The target is the phage head closure protein from Anaerostipes hadrus, in a sequence that may be only one domain of it: MSRTYDRPISIQRINETTETWEDAYKVHASINKTKADNQYLDAGSIRSKKNLTFEIRYFSDLEDISFNLQAYRIIYQGVPFSIEDYDDYMLQHRSVKILGVSY
The starting binder is a minibinder of 78 residues: NDDEGLSPEEREYRRKKARRKRIEAQAKRVMKQIIARLRAEAAAGDEASAARLRDVLEHYQPPFAIVYVRLKREDDQQ

This is the structural model for those sequences.
């Protein structure tokens, strides 16, 4: 099934020297809206952190992100998300899922 | 350790992921040391350290990212 990649996001990389986040990539994502999972997780969470899965088309520069999750963050609708996981299904290099948690 | 039967690409992926996790663990230890130092300085009356401590506790990820990148650079040089 094809995905609709319709949500713009920015992937930023930390600049160690200036201690600022810089735009590295601007891509479109399919964002997971798993209401059943969110309802179950919300029942166990007291703080209003958002957990979103950002699915994007693979491109080779994503390799650095996958091995340096903490050096990158996602900006979606002005909100920063830390990257908690990266999944390239069976290393097929088609699409990837990035688990983001707002802070 | 289930390396057997993995393609060369799968073994490389696992190796790089393990390296990332090792450096992340090291960065967590450094963050604990930084926070402990800021607490001691704030308790001694250093206002800049007290302000920095509050910022780090509220927004942990930016300083953590810097520590991670620094440690990765050091690891690359060894």
């Amino acid at each position: 099934m094809s995905r609709t990649y319709d949500r713009p996001i920015s992937i930023q990389r930390i600049n160690e020297t200036t201690e600022t986040w810089e735009d590295a990539y601007k891509v479109h994502a399919s964002i997971n809206k798993t209401k059943a999972d969110n309802q179950y997780l919300d029942a166990g969470s007291i703080r209003s952190k958002k957990n979103l899965t950002f699915e994007i088309r693979y491109f080779s520069d994503l390799e650095d992100i996958s091995f340096n999750l903490q050096a990158y963050r996602i900006i979606y609708q002005g909100v920063p998300f830390s990257i908690e996981d990266y999944d390239d299904y069976m290393l097929q290099h088609r699409s990837v899922k990035i688990l983001g948690v707002s802070y | 350790n289930d390396d057997e039967g993995l393609s060369p690409e799968e073994r490389e992926y696992r190796r790089k992921k393990a390296r990332r996790k090792r450096i992340e663990a090291q960065a967590k230890r450094v963050m604990k040391q930084i926070i402990a130092r800021l607490r001691a300085e704030a308790a001694a009356g250093d206002e800049a350290s007290a302000a920095r401590l509050r910022d780090v506790l509220e927004h942990y990820q930016p300083p953590f990212a810097i520590v991670y990148v620094r440690l990765k650079r050091e690891d690359d040089q060894q």
Every statement about binding here was inferred from computed structures, and nothing was measured in an experiment.

The first candidate took the starting design as its parent and carried two substitutions on helix 3 of the binder, F64L and I66V. F64 had rested on the target's Q70, and I66 on the target's I14 and E19. The F64L/I66V variant showed improved binding to the target in the prediction, by a plain margin, and became the new parent. L64 kept the contact with Q70, while V66 kept I14 and E19 and added E16. Binder residue E24 lost its own contact with Q70. The smaller hydrophobic side chains may simply fit better here, though the two changes were never separated.

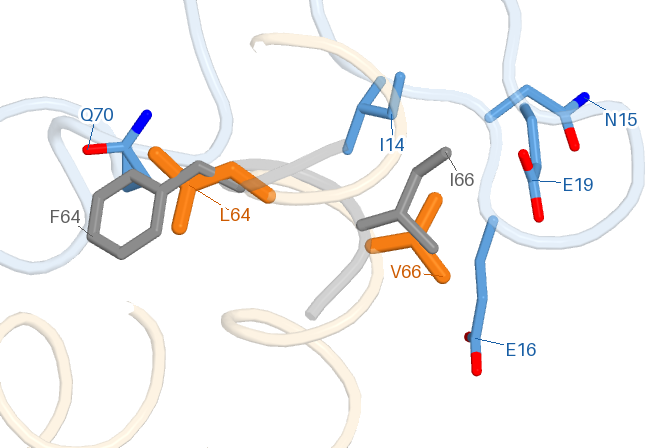
Close-up of I66V and F64L, with the old side chains in gray, the new ones in orange and the target's residues, including I14, E16, E19 and Q70, in blue. Each close-up shows one of several predicted models, with close polar atoms joined by dashes; some don't hold up in repeat predictions, and the text doesn't count them.

The next candidate combined A65R and R70A, both on helix 3. A65 had sat against the target's I14 and W21, whereas R70 had no steady contact with the target. A65R with R70A on the target: probable impairment, and a large one, so the parent stayed. The model no longer placed the binder with confidence, which leaves no new contacts to read. A likely reason is that a long, charged arginine suits the space beside I14 and W21 poorly, but the loss of R70 could have contributed.

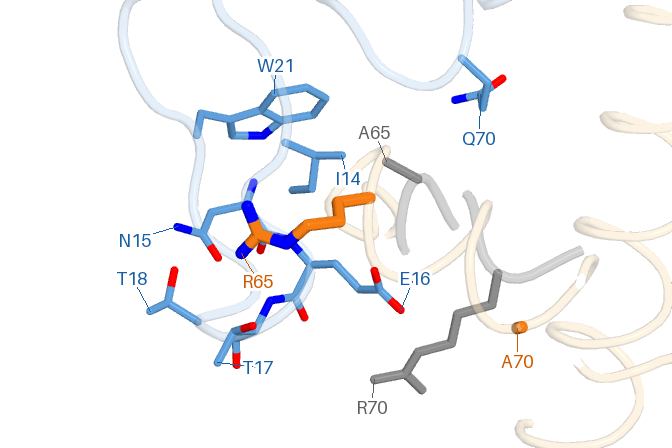
Close-up of A65R and R70A, the variant laid onto the earlier design's pose, with target residues including I14, W21 and Q70.

E9F on helix 1 and Y68Q on helix 3 were then tried together. E9 had made only marginal contact with the target's L91. Y68 did much more: it hydrogen-bonded to N68 and to the backbone of F67, and lay against N68 and Q70. E9F with Y68Q is expected to weaken binding severely, and neither substitution was kept. No reliable placement came out of the model, so the new side chains cannot be assigned partners. The loss of an aromatic ring at position 68 is a plausible cause, but the pair does not isolate it.

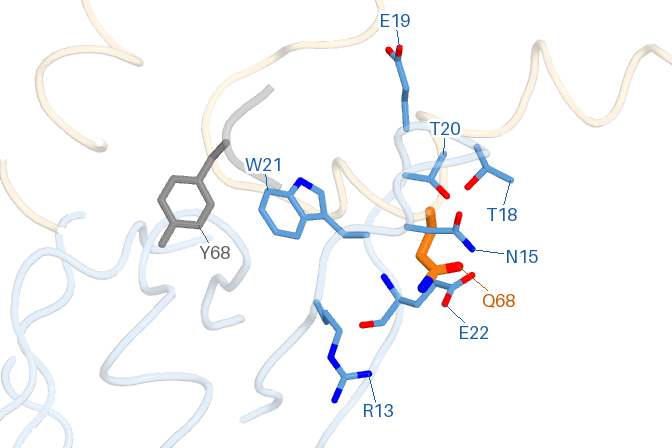
Close-up of Y68Q, the variant laid onto the earlier design's pose, with target residues including N15, E19 and W21.

The following candidate reversed two charges on helix 1, with K16E and R20E. K16 had lain against the target's F67. R20 had hydrogen-bonded to the backbone of S66 and touched F67, N68 and L69. K16E with R20E, applied to this binder, is predicted to yield a much looser binder of the target, and the parent was unchanged. The interface could not be modelled with any certainty. Two new acids close to the target's own E63 would probably be repelled, which fits the result without dividing the blame between them.

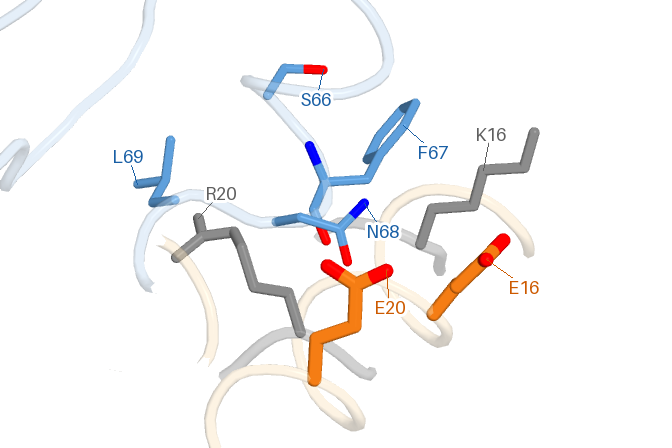
Close-up of R20E and K16E, the variant laid onto the earlier design's pose, with the target's S66, F67, N68 and L69.

V56Y was a single substitution on helix 2, at a position with no steady contact with the target. With V56Y, the binder appears to bind the target just as tightly in the model, and the substitution was not carried forward. Y56 found no partner on the target either. Elsewhere, the binder's K16 formed a salt bridge with the target's E63, but this brought no predicted gain. A residue that stays off the target would be expected to matter little.

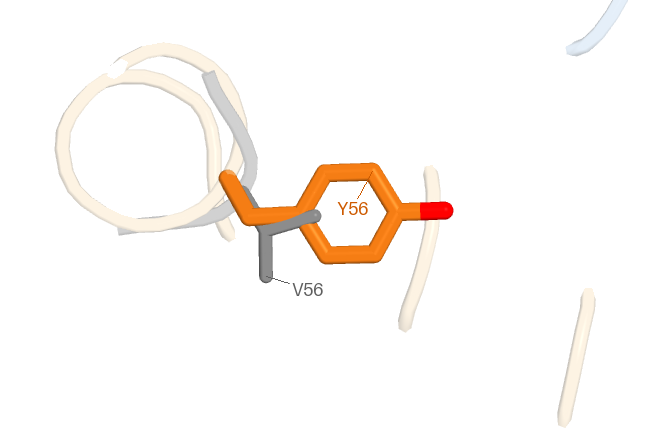
Close-up of V56Y, where no target residue is close enough to be drawn.

Positions 9 and 68 were revisited with E9Y and Y68F. In the parent, E9 still only grazed L91, and Y68 kept its hydrogen bonds to N68 and the F67 backbone along with its contacts to N68 and Q70. The E9Y/Y68F variant showed improved binding to the target, again a plain gain by prediction, and it became the parent. Y9 hydrogen-bonded to the target's E63 and H93 and lay against L91 and H93. F68 gave up the hydroxyl's hydrogen bonds but touched N68, Q70 and A71, and the binder's K72 now hydrogen-bonded to the F67 backbone. Y9's new polar and aromatic contacts may explain the gain, although the paired change leaves this open.

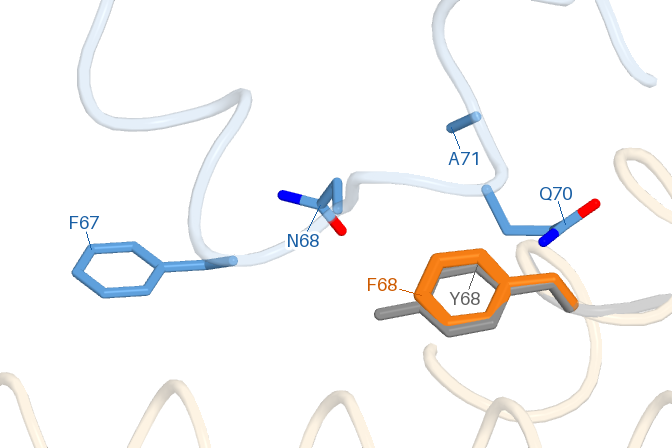
Close-up of Y68F, with the target's F67, N68, Q70 and A71.

The next pair, A65L and V66T, returned to the middle of helix 3. A65 touched the target's I14 and W21, and V66 touched I14, E16 and E19. A65L with V66T on the target: probable impairment, of large size, and the parent held. The model gave no trustworthy arrangement of the interface. Leucine may be too big for the space that alanine fills, and threonine is more polar than valine beside I14; either could be responsible.

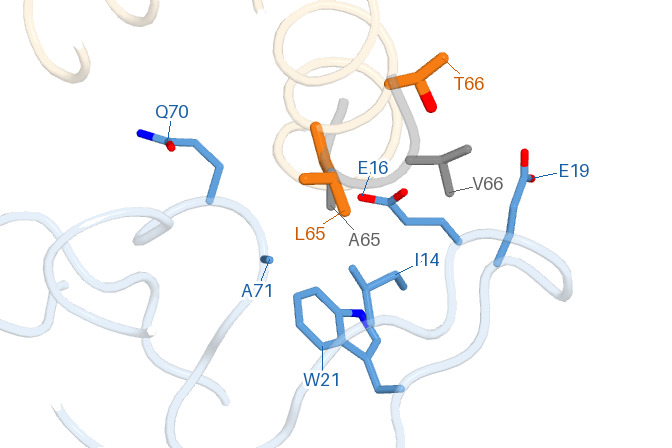
Close-up of A65L and V66T, with target residues including I14, E16, E19 and W21.

K16R on helix 1 was paired with R52F on helix 2. K16 lay against the target's F67, and R52 formed a salt bridge with the target's E19. K16R with R52F is expected to weaken binding by a wide margin, so both substitutions were dropped. The modelled contacts were too uncertain to interpret. K16R preserves the positive charge while R52F removes one, so the lost partner for E19 is the likelier problem, though this pair alone cannot prove it.

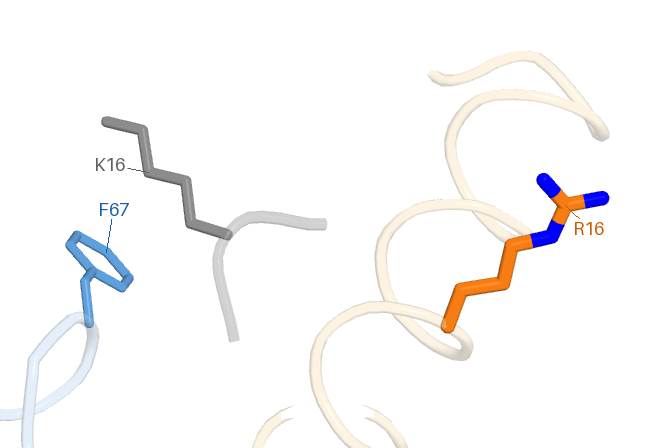
Close-up of K16R, the variant laid onto the earlier design's pose, with the target's F67.

R52A tested position 52 by itself, again starting from the salt bridge between R52 and the target's E19. R52A, applied to this binder, is predicted to yield a far looser binder of the target, and the parent stayed in place. With the complex no longer modelled confidently, no replacement contact could be identified. Alanine has no charge to offer E19, and the loss of that pairing probably accounts for much of the drop.

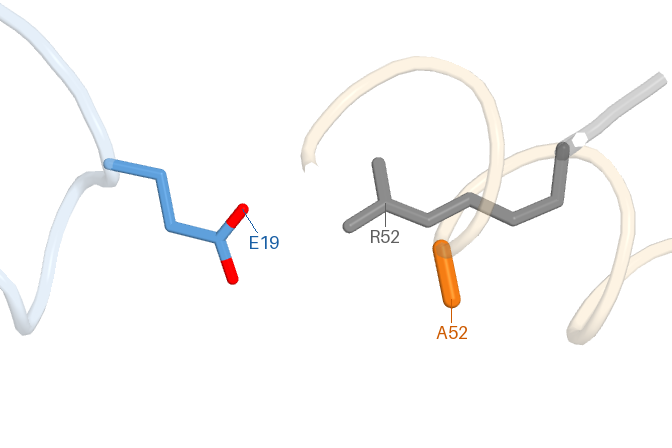
Close-up of R52A, the variant laid onto the earlier design's pose, with the target's E19.

Y13I changed helix 1 at a residue that touched the target's E63, F67 and L91 and hydrogen-bonded to S66. With Y13I, the binder appears to bind the target much less tightly, as far as the model can tell, and the parent was kept. The variant's position on the target was left unresolved. Isoleucine is hydrophobic but has neither an aromatic ring nor a hydroxyl, so it probably cannot replace tyrosine's mix of contacts.

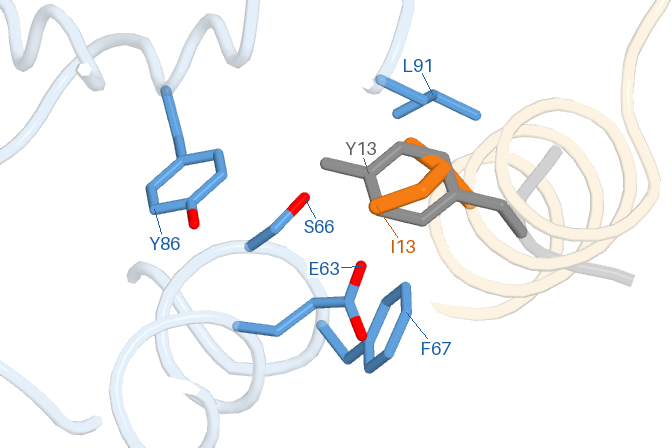
Close-up of Y13I, the variant laid onto the earlier design's pose, with target residues including E63, S66, F67 and L91.

R52Y came back to helix 2, where R52 still paired with the target's E19. The R52Y variant showed reduced binding to the target in the prediction, by a large margin, and was set aside. No firm set of contacts emerged. Tyrosine can form hydrogen bonds but carries no positive charge, which suggests that charge is what this position supplied to E19 in this parent.

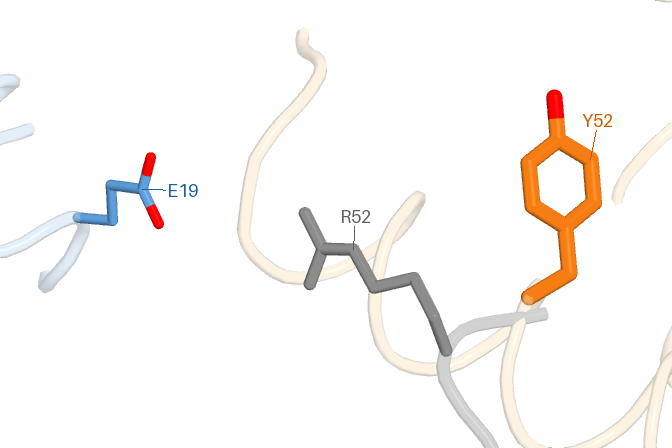
Close-up of R52Y, with the target's E19.

R20Q, on helix 1, replaced the arginine that hydrogen-bonded to the S66 backbone and touched F67, N68 and L69. R20Q on the target: probable impairment, plain rather than drastic, and the parent remained. Q20 still met F67 and L69, and the binder's K17 took up a hydrogen bond to the S66 backbone. However, Y9 lost its hydrogen bond to E63, and K72 lost the one to the F67 backbone. Glutamine is shorter and uncharged, so it probably covers only part of arginine's role.

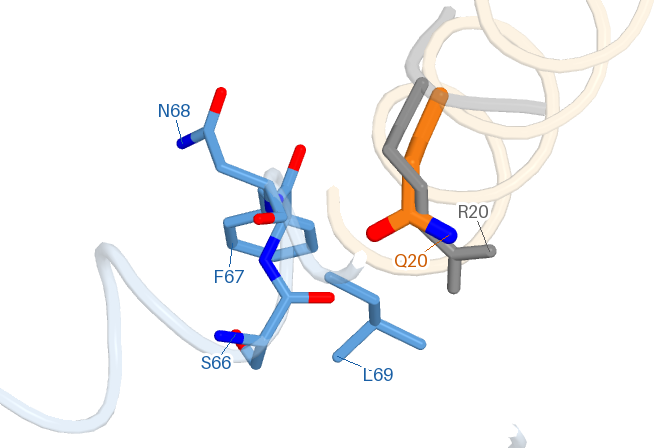
Close-up of R20Q, with the target's S66, F67, N68 and L69.

Y9L and F68Q were tried together. Y9 hydrogen-bonded to the target's E63 and H93 and lay against L91 and H93, while F68 touched N68, Q70 and A71. Y9L with F68Q is expected to weaken binding greatly, and the parent kept both aromatics. Nothing in the model fixed where the new side chains would sit. Both substitutions remove an aromatic ring, a reasonable explanation, but one that cannot be pinned on either position.

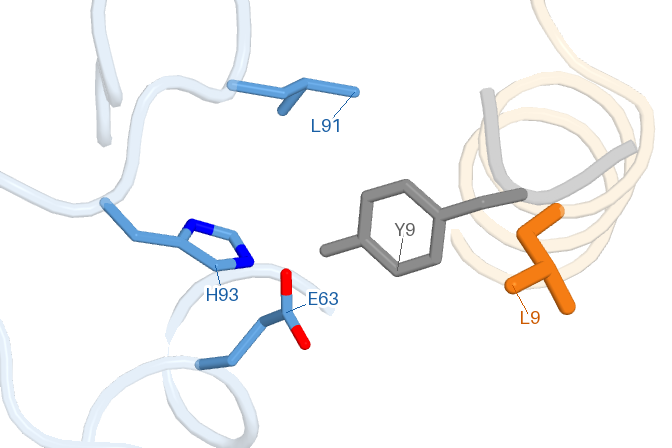
Close-up of Y9L, the variant laid onto the earlier design's pose, with the target's E63, L91 and H93.

R20I put a hydrophobic side chain where R20 hydrogen-bonded to the S66 backbone and touched F67, N68 and L69. R20I, applied to this binder, is predicted to yield a much looser binder of the target, and it was not adopted. The model offered no dependable pose from which to read I20's surroundings. Isoleucine could touch F67 or L69 but cannot hydrogen-bond through its side chain, and that is the probable weakness.

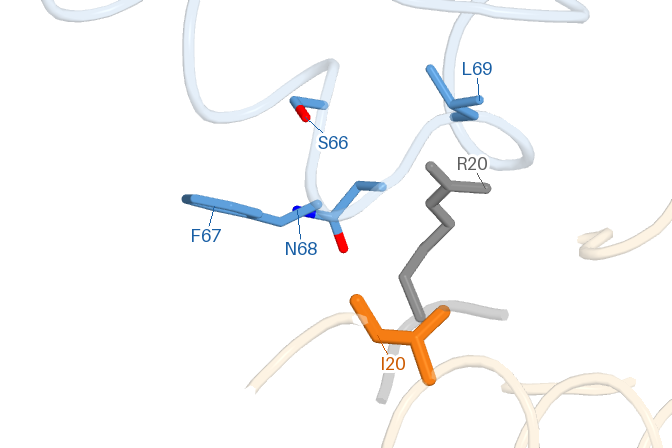
Close-up of R20I, the variant laid onto the earlier design's pose, with the target's S66, F67, N68 and L69.

P62T altered helix 3 at a proline that just reached the target's I14, E19 and W21. With P62T, the binder appears to bind the target more tightly, a plain predicted improvement, and T62 was carried forward in the new parent. T62 hydrogen-bonded to W21. The salt bridge to E19 changed hands, passing from the binder's R52 to its R70. Threonine's hydroxyl gives W21 a polar partner that proline lacks, which probably helped.

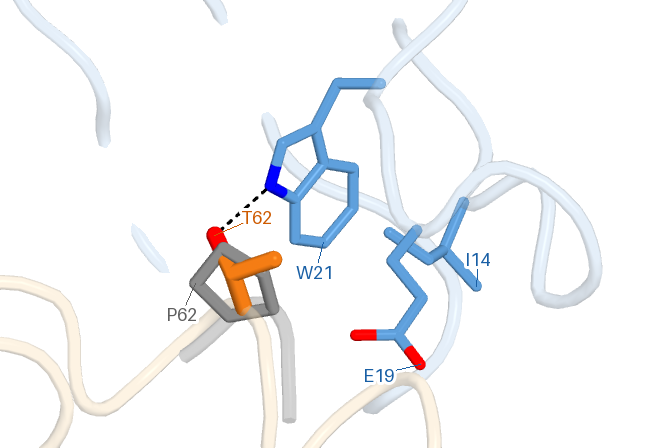
Close-up of P62T, with the target's I14, E19 and W21.

F68Y and V69A followed, side by side on helix 3. F68 touched the target's N68, Q70 and A71, and V69 touched E16. The F68Y/V69A variant showed binding to the target that was essentially unchanged in the prediction, and the parent was retained. Y68 kept F68's contacts and added hydrogen bonds to N68 and the F67 backbone, and A69 still met E16. Against that, Y9 lost its hydrogen bonds to E63 and H93, and E10 lost its contact with L91. These gains and losses may have cancelled out.

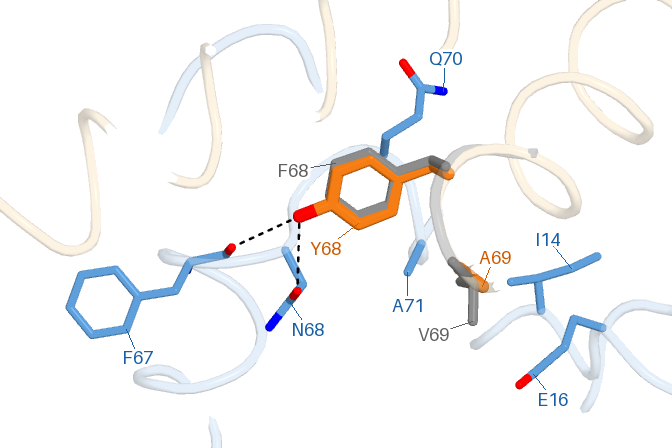
Close-up of F68Y and V69A, with target residues including E16, F67, N68, Q70 and A71.

K16Y and R20E were combined on helix 1. K16 lay against the target's F67; R20 hydrogen-bonded to the S66 backbone and touched F67, N68 and L69. K16Y with R20E on the target: probable impairment, of plain size, with no change of parent. Y16 and E20 both met F67, E20 hydrogen-bonded to the backbone of L69, and K17 to that of S66. Y9's hydrogen bonds to E63 and H93 disappeared, as did Y13's contact with E63. Giving up two positive charges near E63 probably hurt, though the shares are unknown.

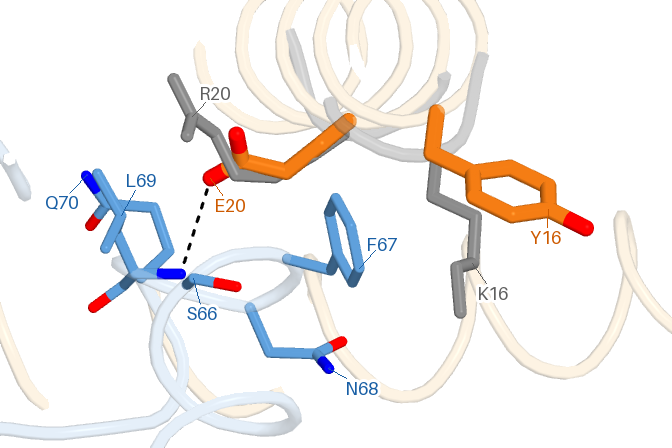
Close-up of R20E and K16Y, with target residues including S66, F67, N68 and L69.

Q61E, on helix 3, changed a residue that lay against the target's Y103. Q61E is expected to leave binding as is, and Q61 was retained. E61 held the same contact with Y103. The two side chains are close in size, so the added negative charge seems to count for little here.

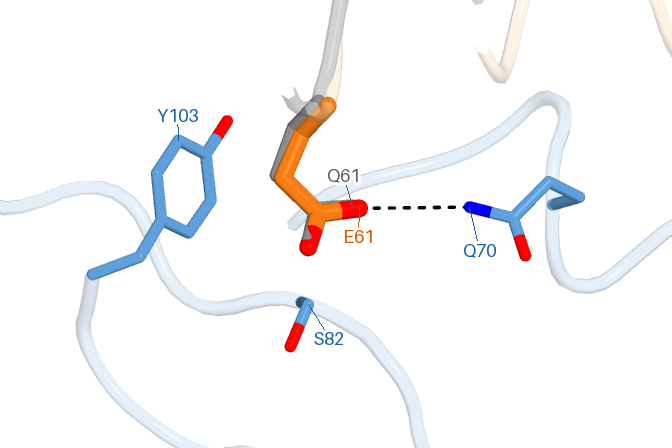
Close-up of Q61E, with the target's Q70, S82 and Y103.

Y9W and K17I were introduced together on helix 1. Y9 hydrogen-bonded to the target's E63 and H93 and touched E63, L91 and H93, while K17 only skimmed F67. Y9W with K17I, applied to this binder, is predicted to yield a binder of the target equivalent to the parent, which was kept. W9 touched only L91, I17 settled against F67, and Y13 lost its contact with E63. The added hydrophobic contact from I17 may have offset the polar ones lost at position 9.

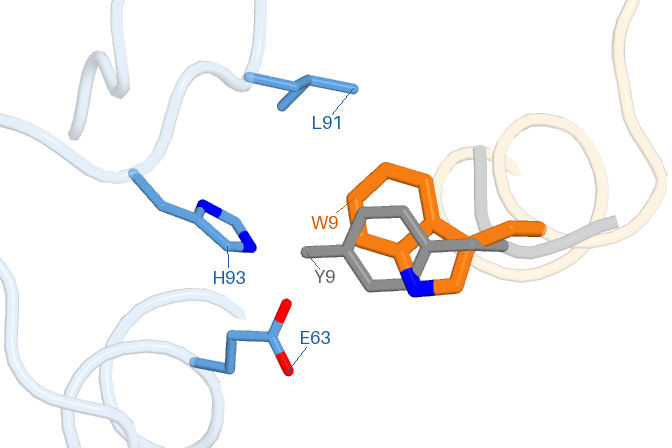
Close-up of Y9W, with the target's E63, L91 and H93.

The best design overall was therefore the parent that carried F64L, I66V, E9Y, Y68F and P62T, with a large predicted improvement over the starting binder: NDDEGLSPYEREYRRKKARRKRIEAQAKRVMKQIIARLRAEAAAGDEASAARLRDVLEHYQTPLAVVFVRLKREDDQQ

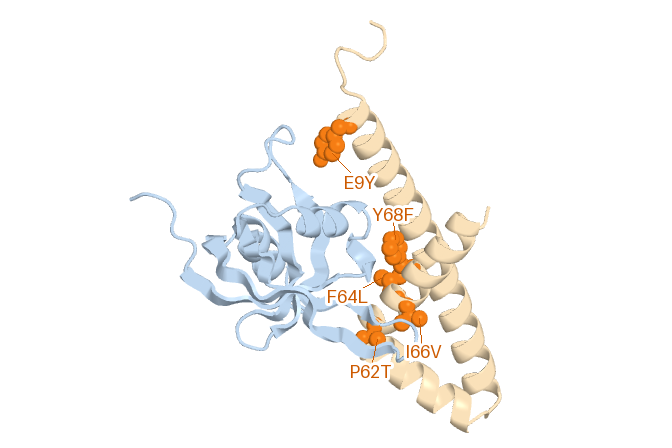
The whole final complex, with the target in pale blue, the binder in pale orange and the side chains that differ from the start as orange spheres.

What this target wants, so far as the predictions show, is a binder that presents two helices with different jobs. On helix 1, they favor tyrosine at position 13, against E63, F67 and L91, where isoleucine alone was heavily penalized. They favor arginine at position 20, which reaches the S66 backbone and the surface around F67; glutamine and isoleucine each fell short there by themselves. Lysine at 16 is best kept, since acid or tyrosine there did poorly, though always alongside R20E. At position 9, tyrosine can engage E63, L91 and H93, and tryptophan, tested with K17I, looked equally acceptable.

On helix 3, the predictions favor small or modest side chains facing I14 and W21: alanine at 65, valine at 66 and threonine at 62, the last supported by a single substitution. Position 68 seems to need an aromatic ring, with phenylalanine and tyrosine both tolerated, while glutamine appeared only in pairs that failed badly in the model. Positions 61 and 69 look more forgiving.

The acidic E19 calls for a positive charge. R52 supplied it in the earlier parent, where every replacement was costly; R70 supplies it in the final model, and R52 was not tested again after that switch. R73 likewise pairs with E16. The things to avoid are acids near E63, bulk at position 65, and the removal of arginines that face the target's acids. Where substitutions were made only in pairs, these remain leads rather than settled rules.